The target was a biotin-requiring enzyme from Arthrobacter, possibly a single domain of it.

Target sequence: MEILFPMMSGDPAEPGVLLEWRAPDGSAVAAYQVIAEVTVNKFDAEINTPVAGTLAWVVAEGDEVAQGAVIATIE

Starting nanobody, numbered sequentially along the chain: EVQLLESGGGEVQPGGSLRLSCAASGFPLSIFLMSWYRQAPGKQREWVSVIDTRGSTDYAESVKGRFTISRDNAKNTLYLQMSSLRAEDTAVYYCTSNGGGAGGGGGADTYWGQGTLVTVKP

Structure prediction before any mutation:
Amino acid sequence: MEILFPMMSGDPAEPGVLLEWRAPDGSAVAAYQVIAEVTVNKFDAEINTPVAGTLAWVVAEGDEVAQGAVIATIE
Amino acid sequence: EVQLLESGGGEVQPGGSLRLSCAASGFPLSIFLMSWYRQAPGKQREWVSVIDTRGSTDYAESVKGRFTISRDNAKNTLYLQMSSLRAEDTAVYYCTSNGGGAGGGGGADTYWGQGTLVTVKP
């Protein structure tokens, strides 16, 4: 399952940032667990996983990430 | 099973108001980022508004000051209060339970309702 950077603004070209991972790369996560914090401009959000599984990071903390891009997978 | 059901659409005169509802079942609204989108005939689906898990909100520039997103976690329902409606607001309005945190807005795991039609008379 792919976890995407959420659409958080009306401009899809506006870049976001992965602020912080809240679970380690390769760790087991529970359904609805907070796994990351992201930002676009003036707006922050926590990212939850919808399913339990093994988290794999696709981007690093501090990376600039397009809205809608893959940030993690849950296997 | 996850379901979203939009309601509250209808015909309204310019300058009028409507309140859209999105009833969620199968999951608590409070743990996901929730959004409204709209799609006018012949146009691409357009992002309208978002509310995050902490209650912070944002809006497309075309609707700022006229639309207000909110949620009632006890009723597990998302709302869009629309006022000062214009002809360009005519569209099918969709709610989504996840703008990307659970498999993305365009991806396989985004949950969408069937939509509710808003028609603003010319």

All structures and outcomes here were computed rather than measured, and real binding may differ.

The first mutant carried V50M in CDR2, and its complex was predicted to be about as stable as before. Val50 rested against the target's Phe43, and the longer methionine kept that contact while also reaching Met8. The binder's Leu33 met the same methionine, but its Phe32 left the target's Tyr32. These gains and losses may have cancelled, and the starting nanobody remained the working design.

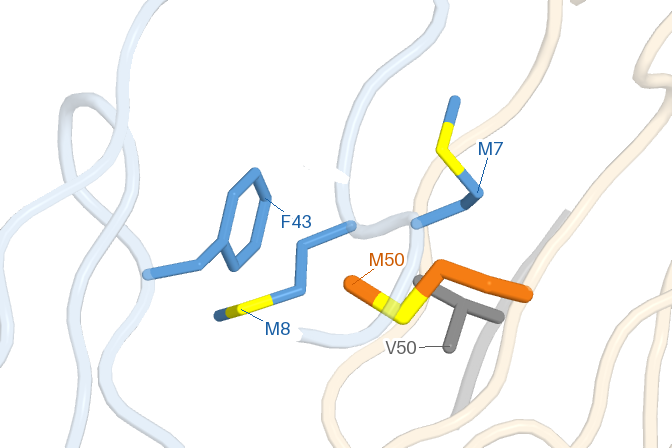
V50M near target Met7, Met8 and Phe43, with the old side chain in gray, the new one in orange and target residues in blue. In every panel, a dashed line is a polar contact in that particular model; the text counts only contacts that most of the models share.

The modelled complex bearing G100L, in CDR3, was likely no different from that of the working design. Gly100 had no consistent contact with the target, and leucine only grazed the target's Pro50. A hydrophobic side chain generally pays off when it is buried, which this one hardly seemed to be. The change was dropped.

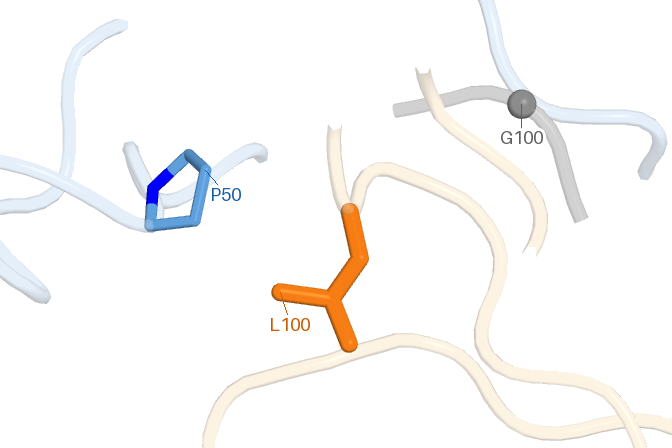
G100L beside target Pro50, with the old binder laid onto the new pose.

With T57I in CDR2, binding was expected to stay level. Threonine and isoleucine both merely brushed the target's Phe43, so replacing a hydroxyl with more hydrocarbon apparently added little at this edge of the interface. Thr57 stayed.

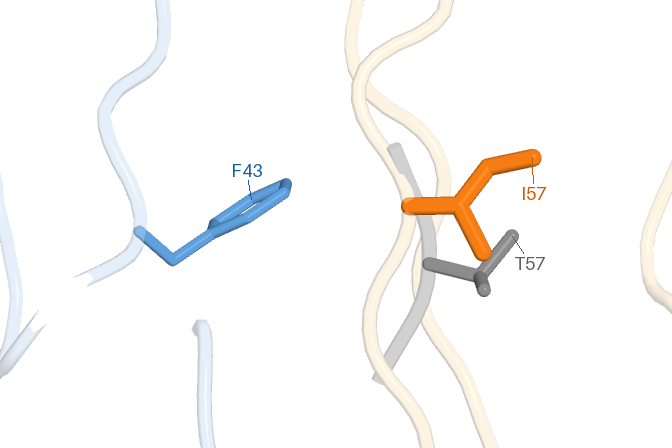
T57I beside target Phe43.

Relative to the working design, T53S in CDR2 was predicted to bind better. Thr53 had only skimmed the target's Glu46 and Asn48, whereas serine formed a hydrogen bond to Glu46. Without the neighboring methyl group, the hydroxyl may have been freer to face the acid. The binder's Lys64 also moved away from the like-charged target Lys42, but that had happened in the earlier mutants without benefit. T53S entered the working design.

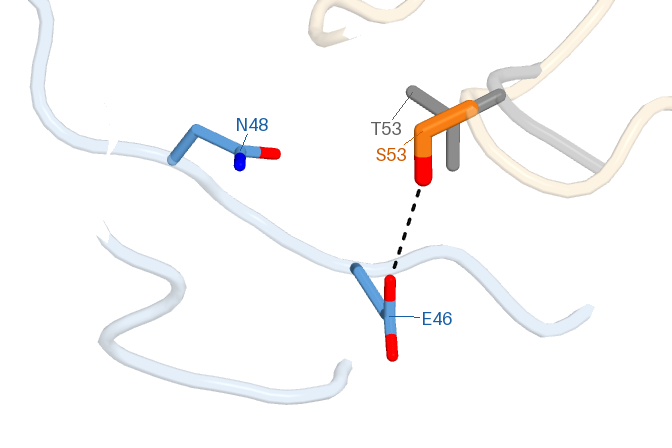
T53S with target Glu46 and Asn48.

When the binder acquired G105D in CDR3, the computed stability of the complex was about unchanged. Gly105 lay just within reach of the target's Leu4, and aspartate found no lasting partner. The new charge probably faced solvent, and it was not kept.

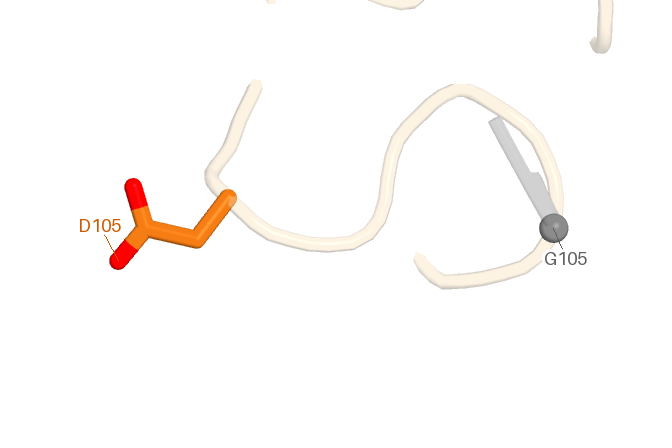
G105D with the old binder laid onto the new pose and no target residue close enough to draw.

The complex bearing L33I, in CDR1, was modelled as neither tighter nor looser. Isoleucine preserved leucine's contacts with the target's Pro6 and Met8 and added Ala45, while the binder's Ile31 settled against target Asn48. However, the hydrogen bond from Ser53 to target Glu46 disappeared, perhaps offsetting the extra packing. Leu33 was retained.

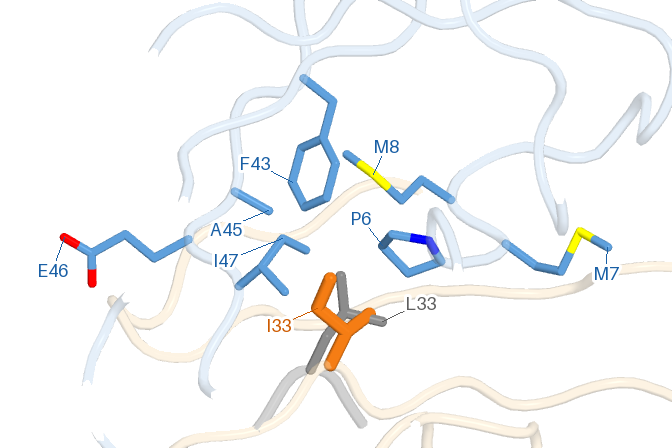
L33I among target residues including Pro6, Met8, Ala45 and Glu46.

Once D58N was introduced in CDR2, binding was expected to increase. Both side chains lay against the target's Phe43, but asparagine also made a hydrogen bond to the backbone of target Met8, a residue that the binder's Val50 now contacted too. An amide can donate a hydrogen bond where a carboxylate cannot, and it costs less to shield from water, which plausibly suited this hydrophobic patch. D58N was carried forward.

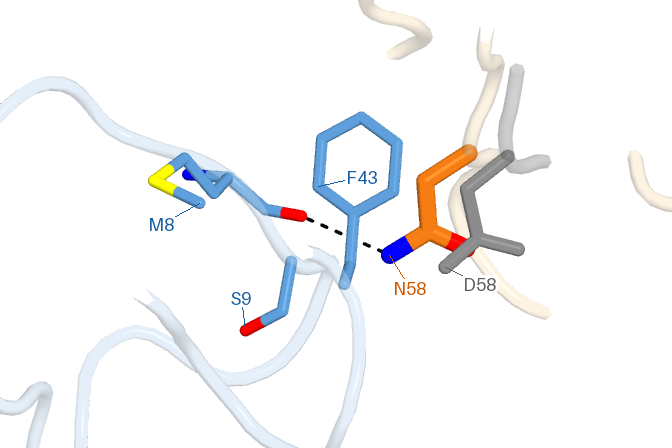
D58N with target Met8, Ser9 and Phe43.

Compared with that working design, F32I+N98F+D109Y probably bound better, according to the prediction. In CDR1, Ile32 kept the target's Tyr32 and Asn48 but gave up Pro50. In CDR3, Asn98 had touched target Pro6, whereas Phe98 lay against Tyr32, Asn48 and Pro50. Asp109 had lacked a stable partner, but Tyr109 reached the target's Met1, Ile3 and Pro50 and hydrogen-bonded to the backbone of Leu4.

The pose shifted as well. The binder's Phe27 and Trp47 gained contacts with target Tyr32 and Met7, respectively, and its Ile31 backbone bonded to target Asn48. Meanwhile Val50 lost target Met8, and Arg54 lost a hydrogen bond to the target's Asp44 backbone. The new aromatic rings may have covered more nonpolar surface, although this mutant alone could not apportion credit. All three changes were kept.

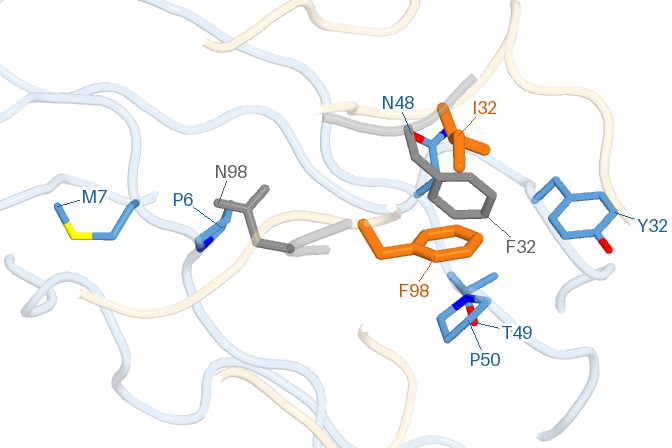
F32I+N98F near target residues including Pro6, Tyr32, Asn48 and Pro50.

With V50W+T57S+F98V in the binder, the complex was predicted to be far less stable. Trp50 exchanged valine's contact with target Phe43 for Met8 and Ala45, adding a hydrogen bond to the Met8 backbone, while Ser57 stayed as peripheral as threonine. Val98 touched target Pro6 in place of Tyr32, Asn48 and Pro50. The binder's Ile32 also lost target Tyr32, and its framework Trp47 lost both packing and a hydrogen bond with target Met7. Removing the ring at 98 was a plausible cause, but so was added bulk at 50. The mutant was set aside.

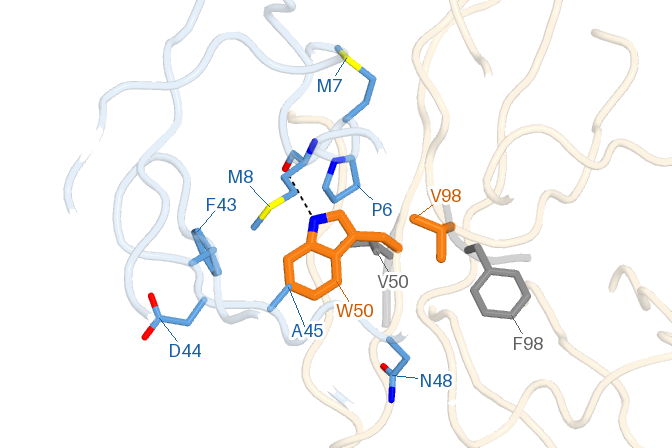
V50W+F98V near target residues including Pro6, Met8, Phe43 and Ala45.

The complex bearing the reversion N58D was computed to be far looser than that of the working design. Aspartate still leaned on the target's Phe43, but the hydrogen bond to the Met8 backbone was gone. Farther away, the binder's Phe98 traded target Tyr32 and Pro50 for Ile47, and its Ile32 lost target Asn48. A restored bond from Arg54 to the target's Asp44 backbone did not compensate. Asn58 thus appeared to help seat the wider interface, and it stayed.

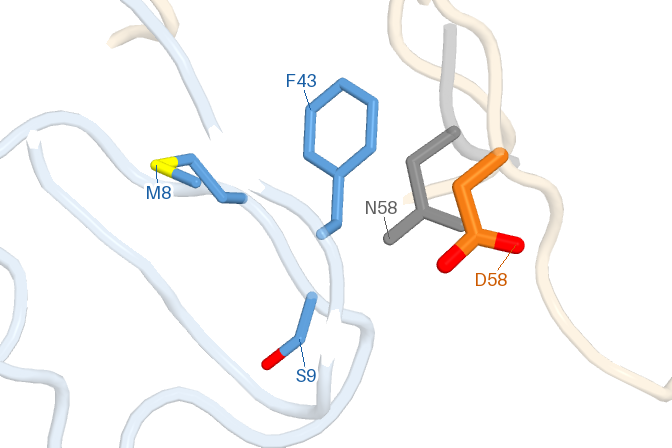
N58D with target Met8, Ser9 and Phe43.

For F27G+T57V+N58I, binding was expected to decrease. Glycine at CDR1 position 27 kept little of phenylalanine's contact with target Tyr32, and Val57, like threonine, only grazed target Phe43. Ile58 still lay against that ring but could not hydrogen-bond to the target's Met8 backbone. The binder's Trp47 and Asp52 lost their bonds to the target backbone too, although Phe98 and Gly100 gained contacts. The result fitted a need for the amide at 58, though the missing ring at 27 could also have mattered. None of the changes was kept.

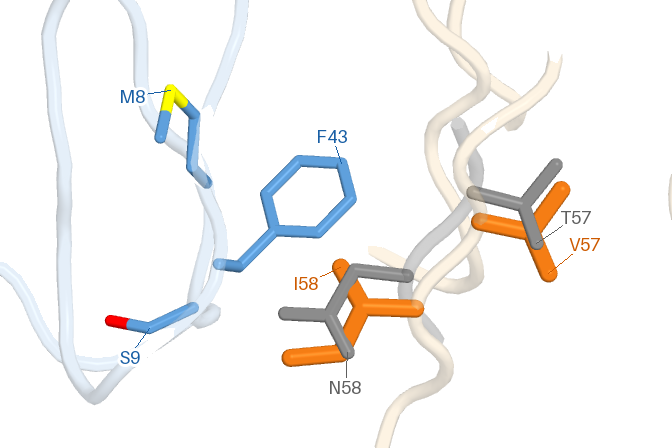
N58I+T57V with target Met8, Ser9 and Phe43.

Against the working design, R54K+S56G+F98V was predicted to bind far worse. In CDR2, Arg54 had formed salt bridges with the target's Glu37 and Glu46. Lysine touched Glu46 but made neither bridge, while remaining near the like-charged target Arg22. Gly56 largely lost target Phe43, and Val98 abandoned the Tyr32, Asn48 and Pro50 patch for a faint contact with target Pro6. The pose shifted, and the binder's Asp52 and Gly100 lost hydrogen bonds to the target backbone. With several anchors weakened together, no single change could be blamed, and the working design stood.

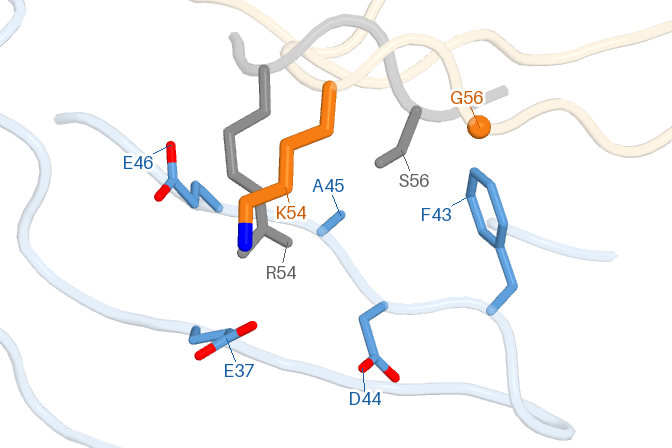
R54K+S56G near target residues including Glu37, Phe43 and Glu46.

When the binder acquired I32L, the modelled complex became less stable. Leucine touched the same target residues as isoleucine, Tyr32 and Asn48, so its own contacts did not explain the result. Elsewhere, Arg54 lost its salt bridge to target Glu46, Phe98 left target Tyr32, and Gly100 lost its backbone bond to target Met7. Moving the side chain's branch point may have nudged the surrounding loops. Ile32 was retained.

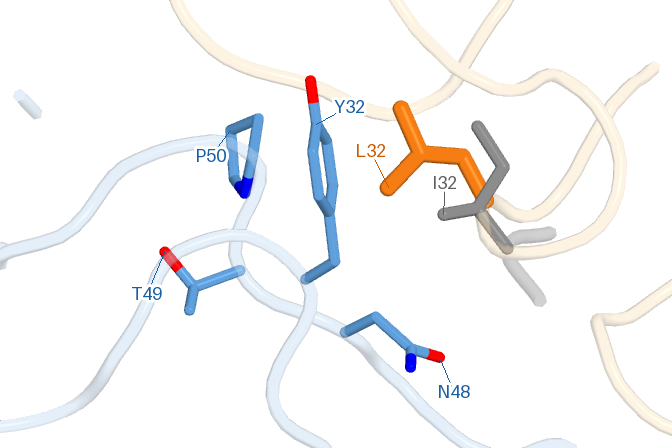
I32L with target Tyr32, Asn48, Thr49 and Pro50.

The complex bearing D52N, in CDR2, was predicted to be tighter than that of the working design. Asp52 had rested on the target's Ala45 and bonded to the backbone of Glu46, placing two negative charges close together. Asparagine kept target Ala45, added Phe43 and bonded to the Asp44 backbone instead. The binder's Leu33 also gained target Ala45, though Ile31 and Ile32 lost target Tyr32 and Ala102 lost target Pro12. Relieving repulsion while preserving a hydrogen bond probably explained the gain, and D52N was adopted.

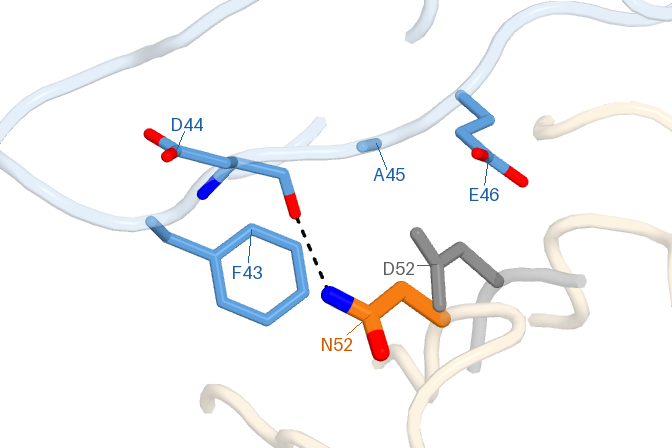
D52N with target Phe43, Asp44, Ala45 and Glu46.

Once S56P+G100L+G107R was introduced, binding was expected to fall sharply. Pro56 kept little of serine's contact with target Phe43. Leu100 lost glycine's backbone hydrogen bond to target Met7 and only skimmed Leu4, Met7 and Gly68, while the binder's Leu33 left target Ala45. In CDR3, Arg107 gained a salt bridge to target Glu2 and contact with Leu4, where glycine had no regular partner. Adding a proline and removing two glycines may have restricted the loops more than these new contacts could repay. The mutant was discarded.

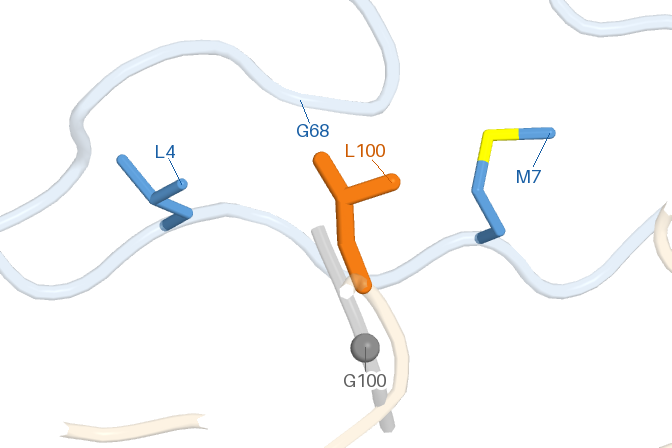
G100L with target Leu4, Met7 and Gly68.

Relative to the working design, G100T was computed to bind about the same. Threonine also lost the backbone bond to target Met7 and only brushed Leu4, while the binder's Leu33 gained target Met8. That bond therefore seemed replaceable, and its loss alone was unlikely to explain the previous mutant's large drop. Gly100 stayed.

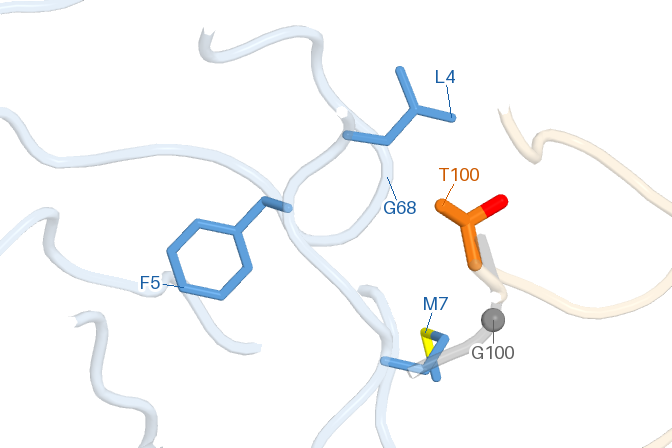
G100T with target Leu4, Phe5, Met7 and Gly68.

With S56R in the binder, the complex was predicted to be about as stable as before. Arginine lay against the target's Phe43, as serine had. The binder's Leu33 gained target Met8, Phe98 gained target Thr49, and Gly101 made a backbone bond with target Glu2. In return, Gly100 lost its bond to target Met7, and Tyr109 left target Met1 and Pro50. The exchange appeared even, and the change was not kept.

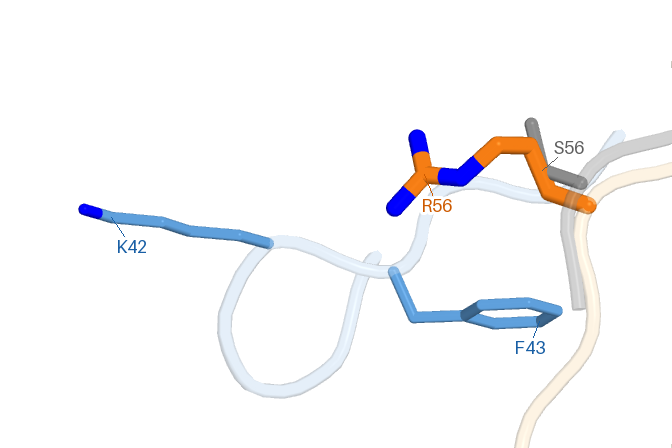
S56R with target Lys42 and Phe43.

The best design overall carried F32I+D52N+T53S+D58N+N98F+D109Y. It was predicted to bind far better than the starting nanobody, with moderate confidence in the modelled interface.

Final sequence: EVQLLESGGGEVQPGGSLRLSCAASGFPLSIILMSWYRQAPGKQREWVSVINSRGSTNYAESVKGRFTISRDNAKNTLYLQMSSLRAEDTAVYYCTSFGGGAGGGGGAYTYWGQGTLVTVKP

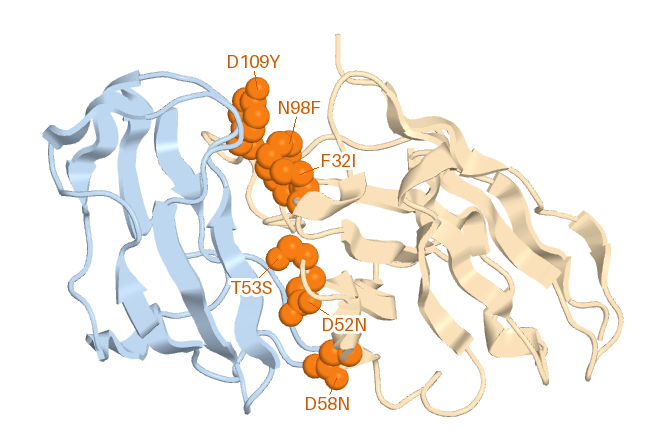
The whole final complex, with the target in pale blue, the binder in pale orange and side chains that differ from the start as orange spheres.

For this target, the predictions favored neutral amides at binder positions 52 and 58, where asparagine could lie against the target's Phe43 and bond to the backbone of Asp44 or Met8. They also favored a small hydroxyl at 53, facing target Glu46, and isoleucine over leucine at 32, beside target Asn48. Single changes supported each of these preferences.

Combined changes suggested, less directly, aromatic rings at binder positions 27, 98 and 109 to cover the target's Tyr32, Asn48, Pro50 and Met1, and arginine at 54 to bridge its Glu37 and Glu46. The binder's Leu33, Trp47 and Val50 supplied further hydrophobic contact along the target's Pro6 to Gly10 loop and around Phe43 and Ala45.

The predictions argued against aspartate at binder position 52 and especially at 58. More tentatively, they disfavored shrinking Phe98 to valine or stiffening several loop positions at once. Larger side chains introduced singly at 50, 56, 57, 100 or 105 brought no expected gain, so matching charge and hydrogen bonding at existing contacts appeared more useful than adding bulk there.